Student: Here are a bacterial Mov34/MPN/PAD-1 family protein from Bacteroidaceae and a 66-residue minibinder.

Target: MIYKDNIHNLSLEIDNKIVQEIQKQAFEALPNETGGFLVGKYSADNNTAIVSLVLTPVKIISGPTCFQRETEGMESVWDELYKEGLVYLGEWHSHPNGSSMYSVTDKKALTNIARSETVLINNPIMMIVSLSKKKINQMSAYYYNNGKIIEYERE

Starting design: SRERRIRAARLLAVAILYFIAYEGTPEQKEQARRILERAEELIREGARDPEEFESIKAEFLALMQQ

The predicted pose of the binder on its target:
Amino acid sequence: MIYKDNIHNLSLEIDNKIVQEIQKQAFEALPNETGGFLVGKYSADNNTAIVSLVLTPVKIISGPTCFQRETEGMESVWDELYKEGLVYLGEWHSHPNGSSMYSVTDKKALTNIARSETVLINNPIMMIVSLSKKKINQMSAYYYNNGKIIEYERE
Amino acid sequence: SRERRIRAARLLAVAILYFIAYEGTPEQKEQARRILERAEELIREGARDPEEFESIKAEFLALMQQ
């Protein structure tokens, strides 16, 4: 699945398998909102974000640190992510019984990440899945660029 | 390497920012902001202190599991 903005020449590639995992997690969390991180790589020209997996913040922090050998704190899942060159690309979250349009809170959250002088992410991505108990209503994808949130077009 | 440590510390900072935006109670968000300040300082200093990284990670993990 490809989301594209031809005006700024920025794209998001996300495999259907990962989309299905997002939808499954959104259904399982009902009636609560849920979400996680889009993790992967940028293309060589940095114009395409290529999603390889989704992770929750809890899973990033908790799971790998419980393994069998003593590690230098960065050799767990964090270290594996960096050994393979996987990075944060953005986030996703669900809107139960709502639209896939971003809220004021969503805009503030994404803007805070984009403006952080320490995390240095220029165009963080946000995917929003709208759903009910019965079905996925819509998925929309956005990114931050120069103080604005821009919606990709789905191909 | 230095780049790997900085990337790891940045991902931790992003996780804390996400928690502040979406998950914590008001009290948890305030604690998370203090943890975030430590992560940001660690990043500014080049992520050269692995004990501080582990301390930040452990404190944030404990907060997330409340």

How does the binder sit?

Tutor: Its first helix lies along a hydrophobic surface that includes target F37, W78 and V119, reaching from target D79 to D106. Helix 2 touches target T118, and helix 3 covers target I61. The structures and binding effects here are all computed, so treat them as plausible estimates rather than measurements.

Student: Taking that as the baseline, what does L11->F/V14->I do to the binder?

Tutor: L11 touches target F37, and V14 touches target F37, Y88 and V119. Computed binding goes up, making this the baseline. I14 keeps those partners, while F11 reaches target V39, I60, W78, L81 and Y88. The larger side chains probably fill this surface better, though their contributions can't be separated.

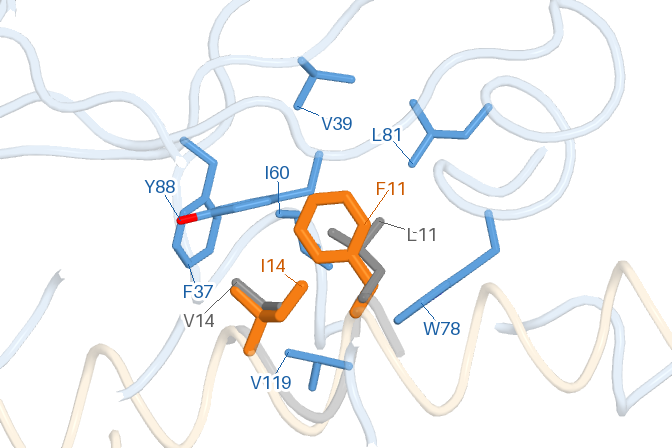
L11->F/V14->I among target F37, W78 and Y88, with old side chains gray, new ones orange and target residues blue. These views use one predicted model apiece and draw its polar contacts as dashes; some don't hold up in repeat predictions, and the text doesn't count them.

Student: And A13->V/L42->F?

Tutor: A13 grazes target V119, while L42 has no consistent partner. The design comes out ahead in the prediction and becomes the baseline. V13 rests against target V119, plausibly burying more nonpolar surface. F42 stays off the interface, so any contribution is presumably indirect.

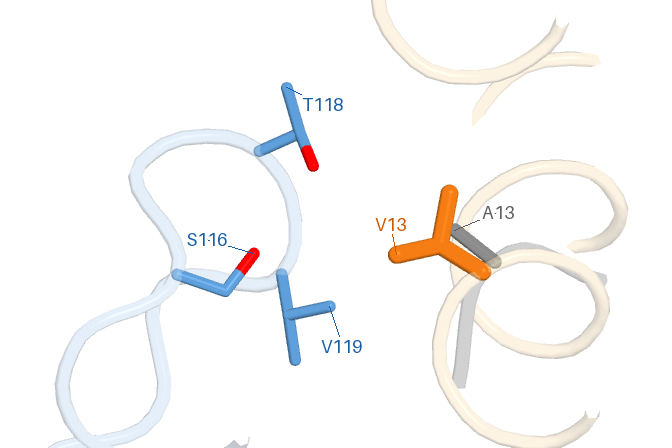
A13->V beside target T118 and V119.

Student: What about R7->A/A21->E/R33->E?

Tutor: R7 brushes target G85, A21 touches target A109, and R33 has no regular contact. Computed binding holds level, so the baseline stays. A7 meets target Y82, and E21 adds target K108 and a hydrogen bond to N112. Extra contacts alone don't guarantee improvement.

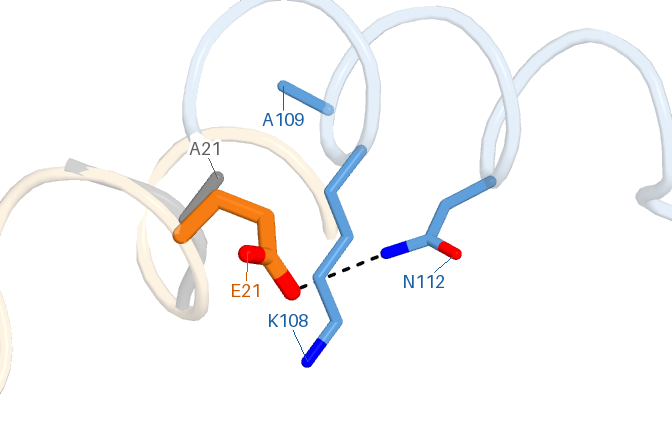
A21->E with target K108, A109 and N112.

Student: How does R7->H/R10->K/L12->Y fare?

Tutor: R7 skims target G85, R10 hydrogen-bonds to the backbone of target T118, and L12 touches target I61. The prediction is about even, and nothing carries forward. H7 bonds to target L86's backbone and Y12 meets target W78, perhaps offsetting the bond K10 gives up.

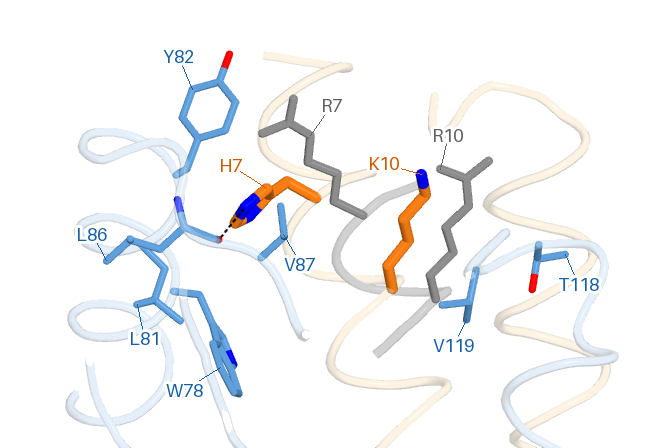
R7->H/R10->K near target Y82, L86 and T118.

Student: What happens with Y22->H/E40->K/R44->Y?

Tutor: Y22 lies against target T105 and A109 and hydrogen-bonds to D106. E40 bonds to target T118, which R44 grazes. Computed binding drops sharply. H22 bonds to target E91 instead, K40 only brushes target T118, and Y44 has no partner. Weakened contacts at either site could be responsible.

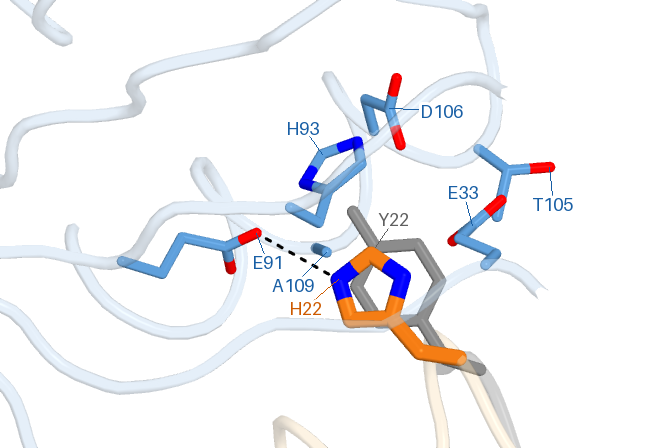
Y22->H near target E91, T105 and D106.

Student: And F11->L/A15->L/K57->R?

Tutor: F11 sits among target V39, I60, L81, V87 and Y88. A15 touches target F37 and I61, and K57 skims the latter. Predicted binding is essentially unchanged, so the baseline stands. L11 and L15 both reach target F37, I60 and W78, and R57 bonds to target I61's backbone. Added bulk at 15 may compensate for the lost ring.

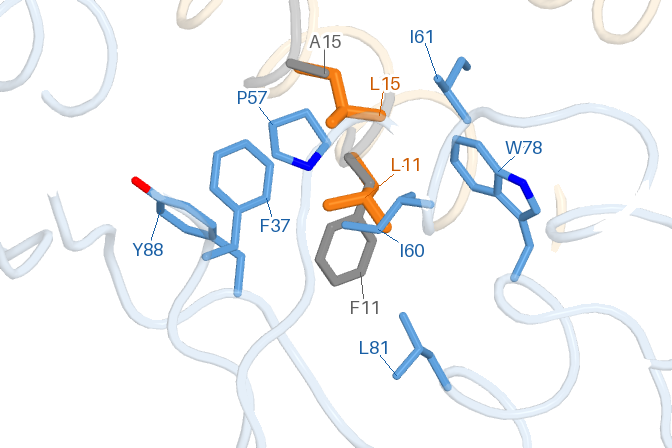
F11->L/A15->L among target F37, I60 and W78.

Student: What does R4->V/L12->P do?

Tutor: R4 touches target Y82, and L12 touches target I61. There is a large predicted loss, and the binder can't be placed reliably. Proline lacks the backbone hydrogen a helix needs, so it probably disrupts the main binding helix.

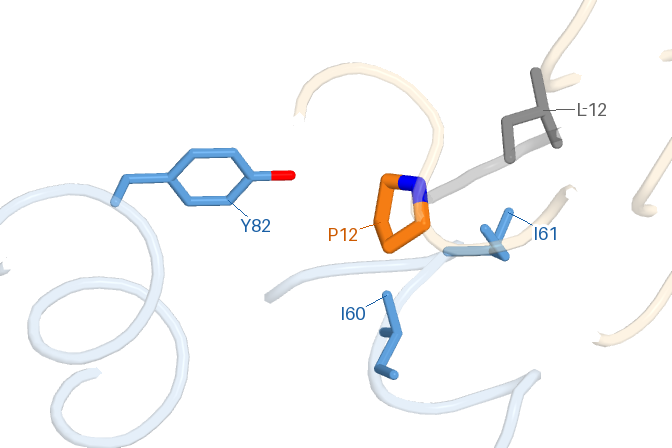
L12->P overlaid on the baseline's pose, near target I60 and I61.

Student: What about A8->P/I43->F/L61->E?

Tutor: A8 has no steady partner, I43 touches target T118, and binder L61 touches target I61 and S62. This design falls far behind in the prediction. The binder shifts, P8 meets target D79, and F11 loses target V39 and V87. Proline may distort the helix, and E61 puts charge against nonpolar target I61.

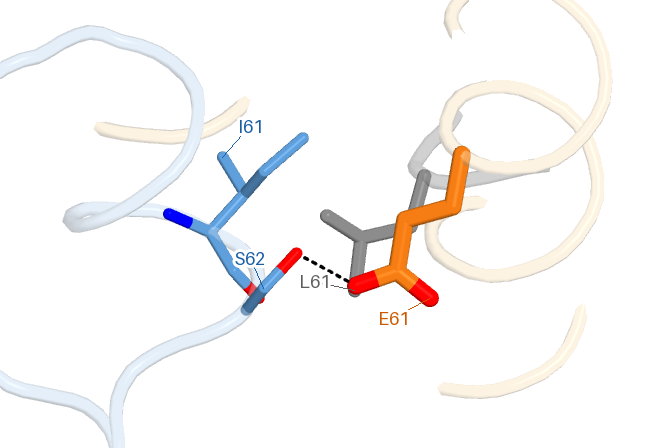
L61->E beside target I61 and S62.

Student: And R10->M/A15->V?

Tutor: R10 bonds to target T118's backbone and touches V119, while A15 meets target F37 and I61. Computed binding goes down steeply. The binder sits differently, with M10 detached and V15 against target F37, Y88, I113 and V119. The earlier lysine design lost that bond without penalty, so the lost charge or valine's branched shape may matter more.

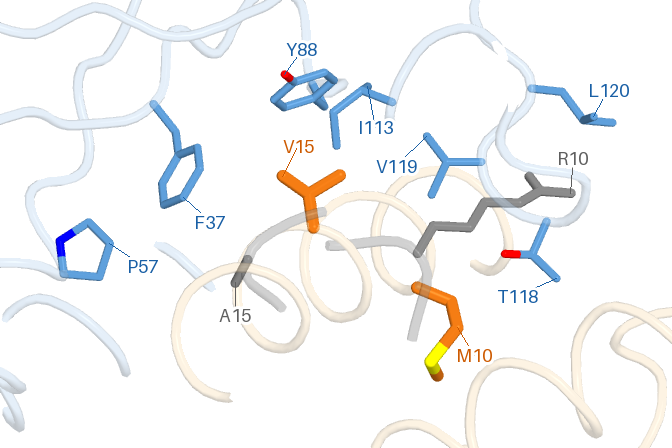
R10->M/A15->V with target F37, T118 and V119.

Student: How about V13->T/Y22->K/K57->W?

Tutor: V13 touches target V119, Y22 bonds to target D106, and K57 grazes target I61. The prediction is a draw, leaving the baseline in place. T13 keeps its partner, K22 forms a salt bridge with target D106, and W57 bonds to target I61's backbone. Position 22 may need to reach that aspartate more than it needs a ring.

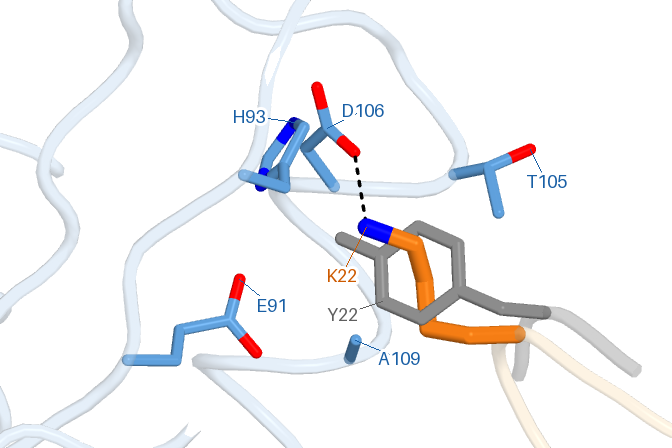
Y22->K near target D106 and A109.

Student: What comes of R7->S/F11->V/K57->Y?

Tutor: R7 and K57 make glancing contacts with target G85 and I61, while F11 fills the hydrophobic patch around target I60 and Y88. This is expected to be a weaker binder. S7 touches target Y82, Y57 has no partner, and V11 reaches only target W78. Valine is probably too small for the space.

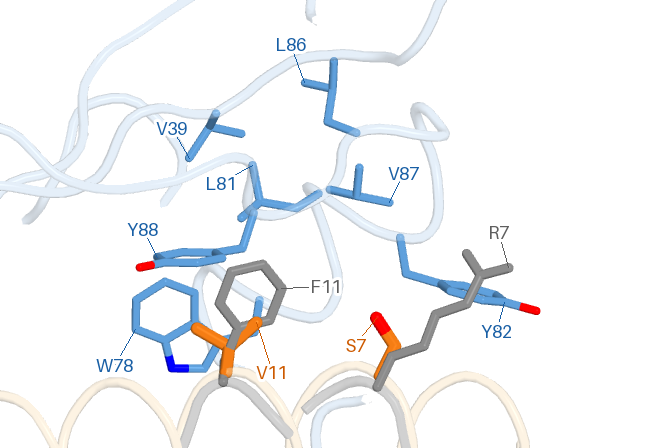
R7->S/F11->V near target W78, Y82 and Y88.

Student: And L17->K/E40->K?

Tutor: L17 rests on target I113, and E40 hydrogen-bonds to target T118. The predicted loss is large. K17 gains bonds to target N112, but K40 loses its bond and A21 leaves target A109. Both designs containing E40->K drop heavily, which makes it a suspect, although it never appears alone.

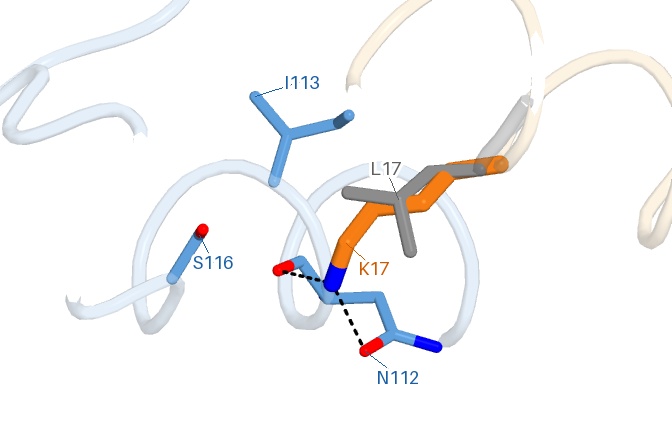
L17->K beside target N112 and I113.

Student: What about A8->L/A21->E/K57->R?

Tutor: A8 has no regular contact, A21 touches target A109, and K57 brushes target I61. The result is a predicted gain, and this becomes the baseline. L8 lies against target W78, which binder R4 and R7 now also touch. E21 bonds to target N112 beside the positive K108, and R57 bonds to the backbone of target I61 and G63. A21->E and K57->R each appeared in level designs, so L8 or the combination may make the difference.

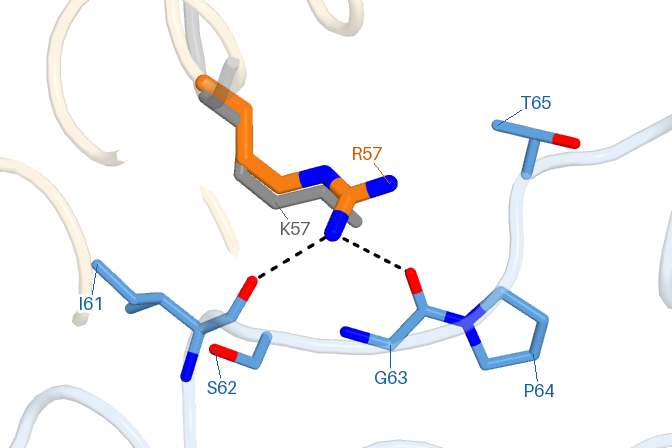
K57->R along target I61, S62 and G63.

Student: How does F11->K/V13->I fare?

Tutor: F11 now contacts target F37, I60, W78, V87 and Y88, and V13 touches target V119. Computed binding plunges, and no dependable placement emerges. Burying lysine's charge among those hydrophobic residues is a likelier cause than the conservative change at 13.

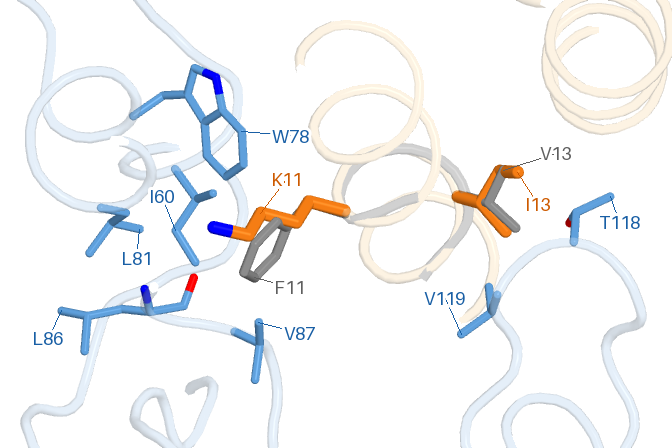
F11->K/V13->I overlaid on the baseline's pose, near target W78, V87 and V119.

Student: And R4->L/A15->V/E21->Q?

Tutor: R4 forms a salt bridge with target D79 and touches W78 and Y82, though it lies near the like-charged target R69. A15 skims target F37, P57 and I61, and E21 bonds to target N112. The design comes out behind in the prediction. Q21 keeps that bond and V15 makes firmer contact, but L4 retains only target Y82, and R7 loses its contacts nearby. Loosening that end of the helix may be the cost.

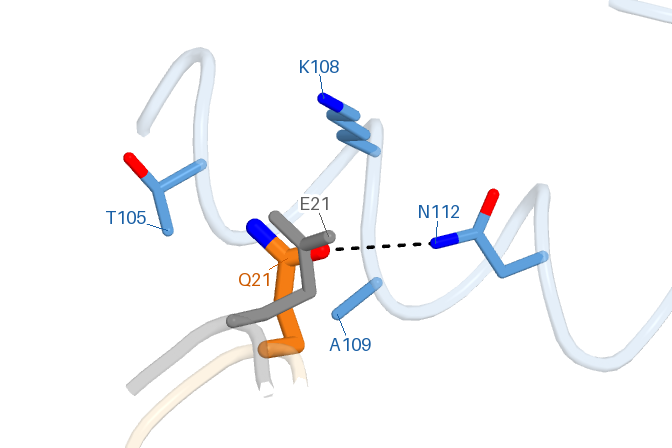
E21->Q with target K108, A109 and N112.

Student: What does F11->L/R57->Q/L61->H do?

Tutor: F11 occupies the patch between target F37 and W78, R57 bonds to the backbone of target I61 and G63, and binder L61 touches target I61. Computed binding goes down. H61 keeps its partner, but Q57 loses the bonds and L11 touches only target W78. Unlike the earlier F11->L design, this one has neither L15 nor R57, which may have compensated.

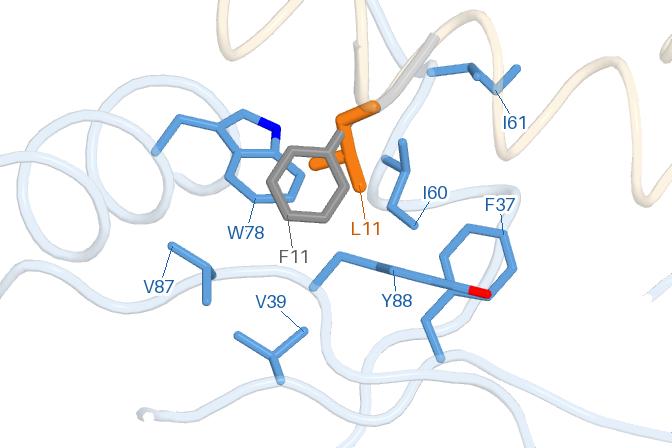
F11->L among target F37, W78 and Y88.

Student: What about R10->K/I14->E/L17->E?

Tutor: R10 bonds to target T118's backbone, I14 touches target F37, Y88, I113 and V119, and L17 touches target N112 and I113. A much weaker binder is expected, with no trustworthy pose. R10->K was tolerated before, so the likely trouble is charged glutamate facing nonpolar surface.

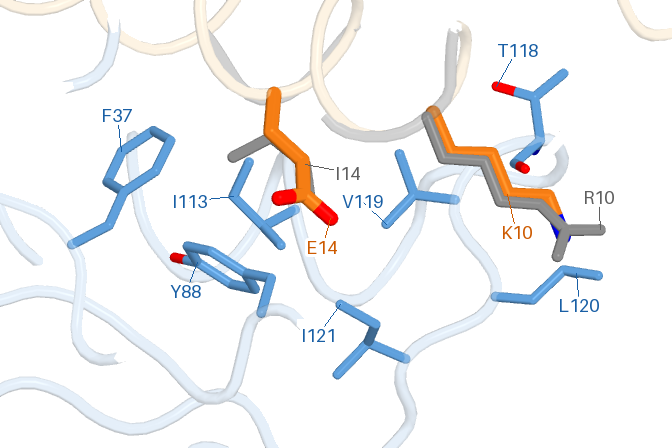
R10->K/I14->E overlaid on the baseline's pose, near target F37, I113 and V119.

Student: And F11->E/L12->E?

Tutor: F11 sits in its hydrophobic patch around target F37 and W78, and L12 touches target I61. This brings a heavy predicted loss, and the binder's position is uncertain. The glutamates would probably have to shed water without finding charged partners.

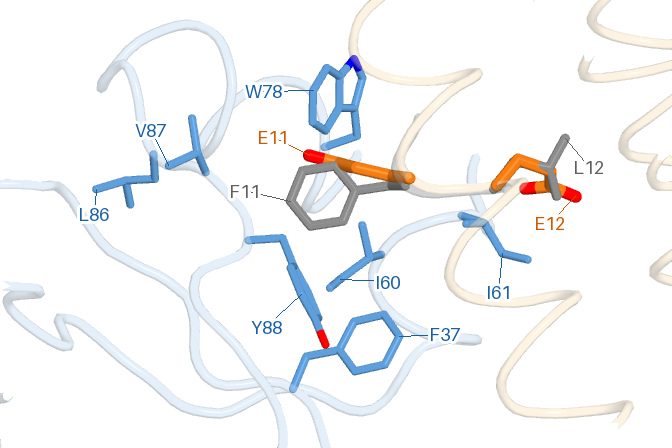
F11->E/L12->E overlaid on the baseline's pose, near target F37, I61 and W78.

Student: Which design is best overall?

Tutor: The one carrying A8->L/L11->F/A13->V/V14->I/A21->E/L42->F/K57->R. It is expected to bind far more strongly than the start, and its interface is predicted with confidence.

Final design: SRERRIRLARFLVIAILYFIEYEGTPEQKEQARRILERAEEFIREGARDPEEFESIRAEFLALMQQ

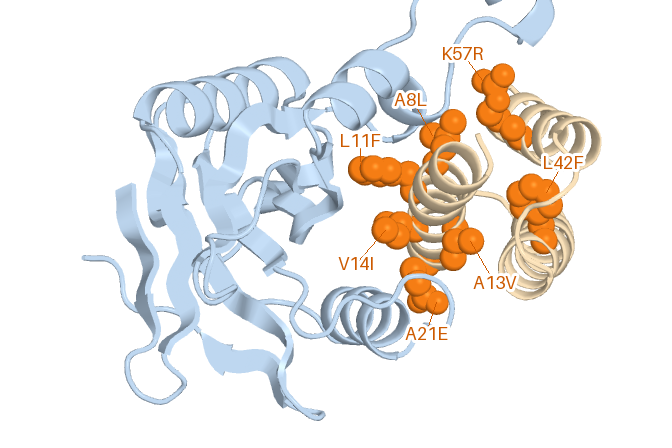
The final complex, with the target pale blue, the binder pale orange and side chains that differ from the start as orange spheres.

Student: So what does this target want from a binder?

Tutor: The predictions favor an unbroken first helix with a hydrophobic center. That means a large nonpolar side chain at binder position 11, preferably phenylalanine, and isoleucine at 14, together covering target F37, I60, W78 and Y88. Around them, binder L8, V13 and L17 cover target W78, V119 and I113.

At the edges, they favor polar side chains with partners: binder R4 for target D79, a positive residue at 10 near target T118, glutamate at 21 for target K108 and N112, tyrosine or lysine at 22 for target D106, and R57 for the backbone of target I61 and G63.

They disfavor proline in helix 1, charge at 11, 14 or 17, and a smaller residue at 11 without compensation nearby. Lysine at 40 and valine at 15 are also suspect. Since the mutations always come in groups, these preferences are inferences from the overall pattern.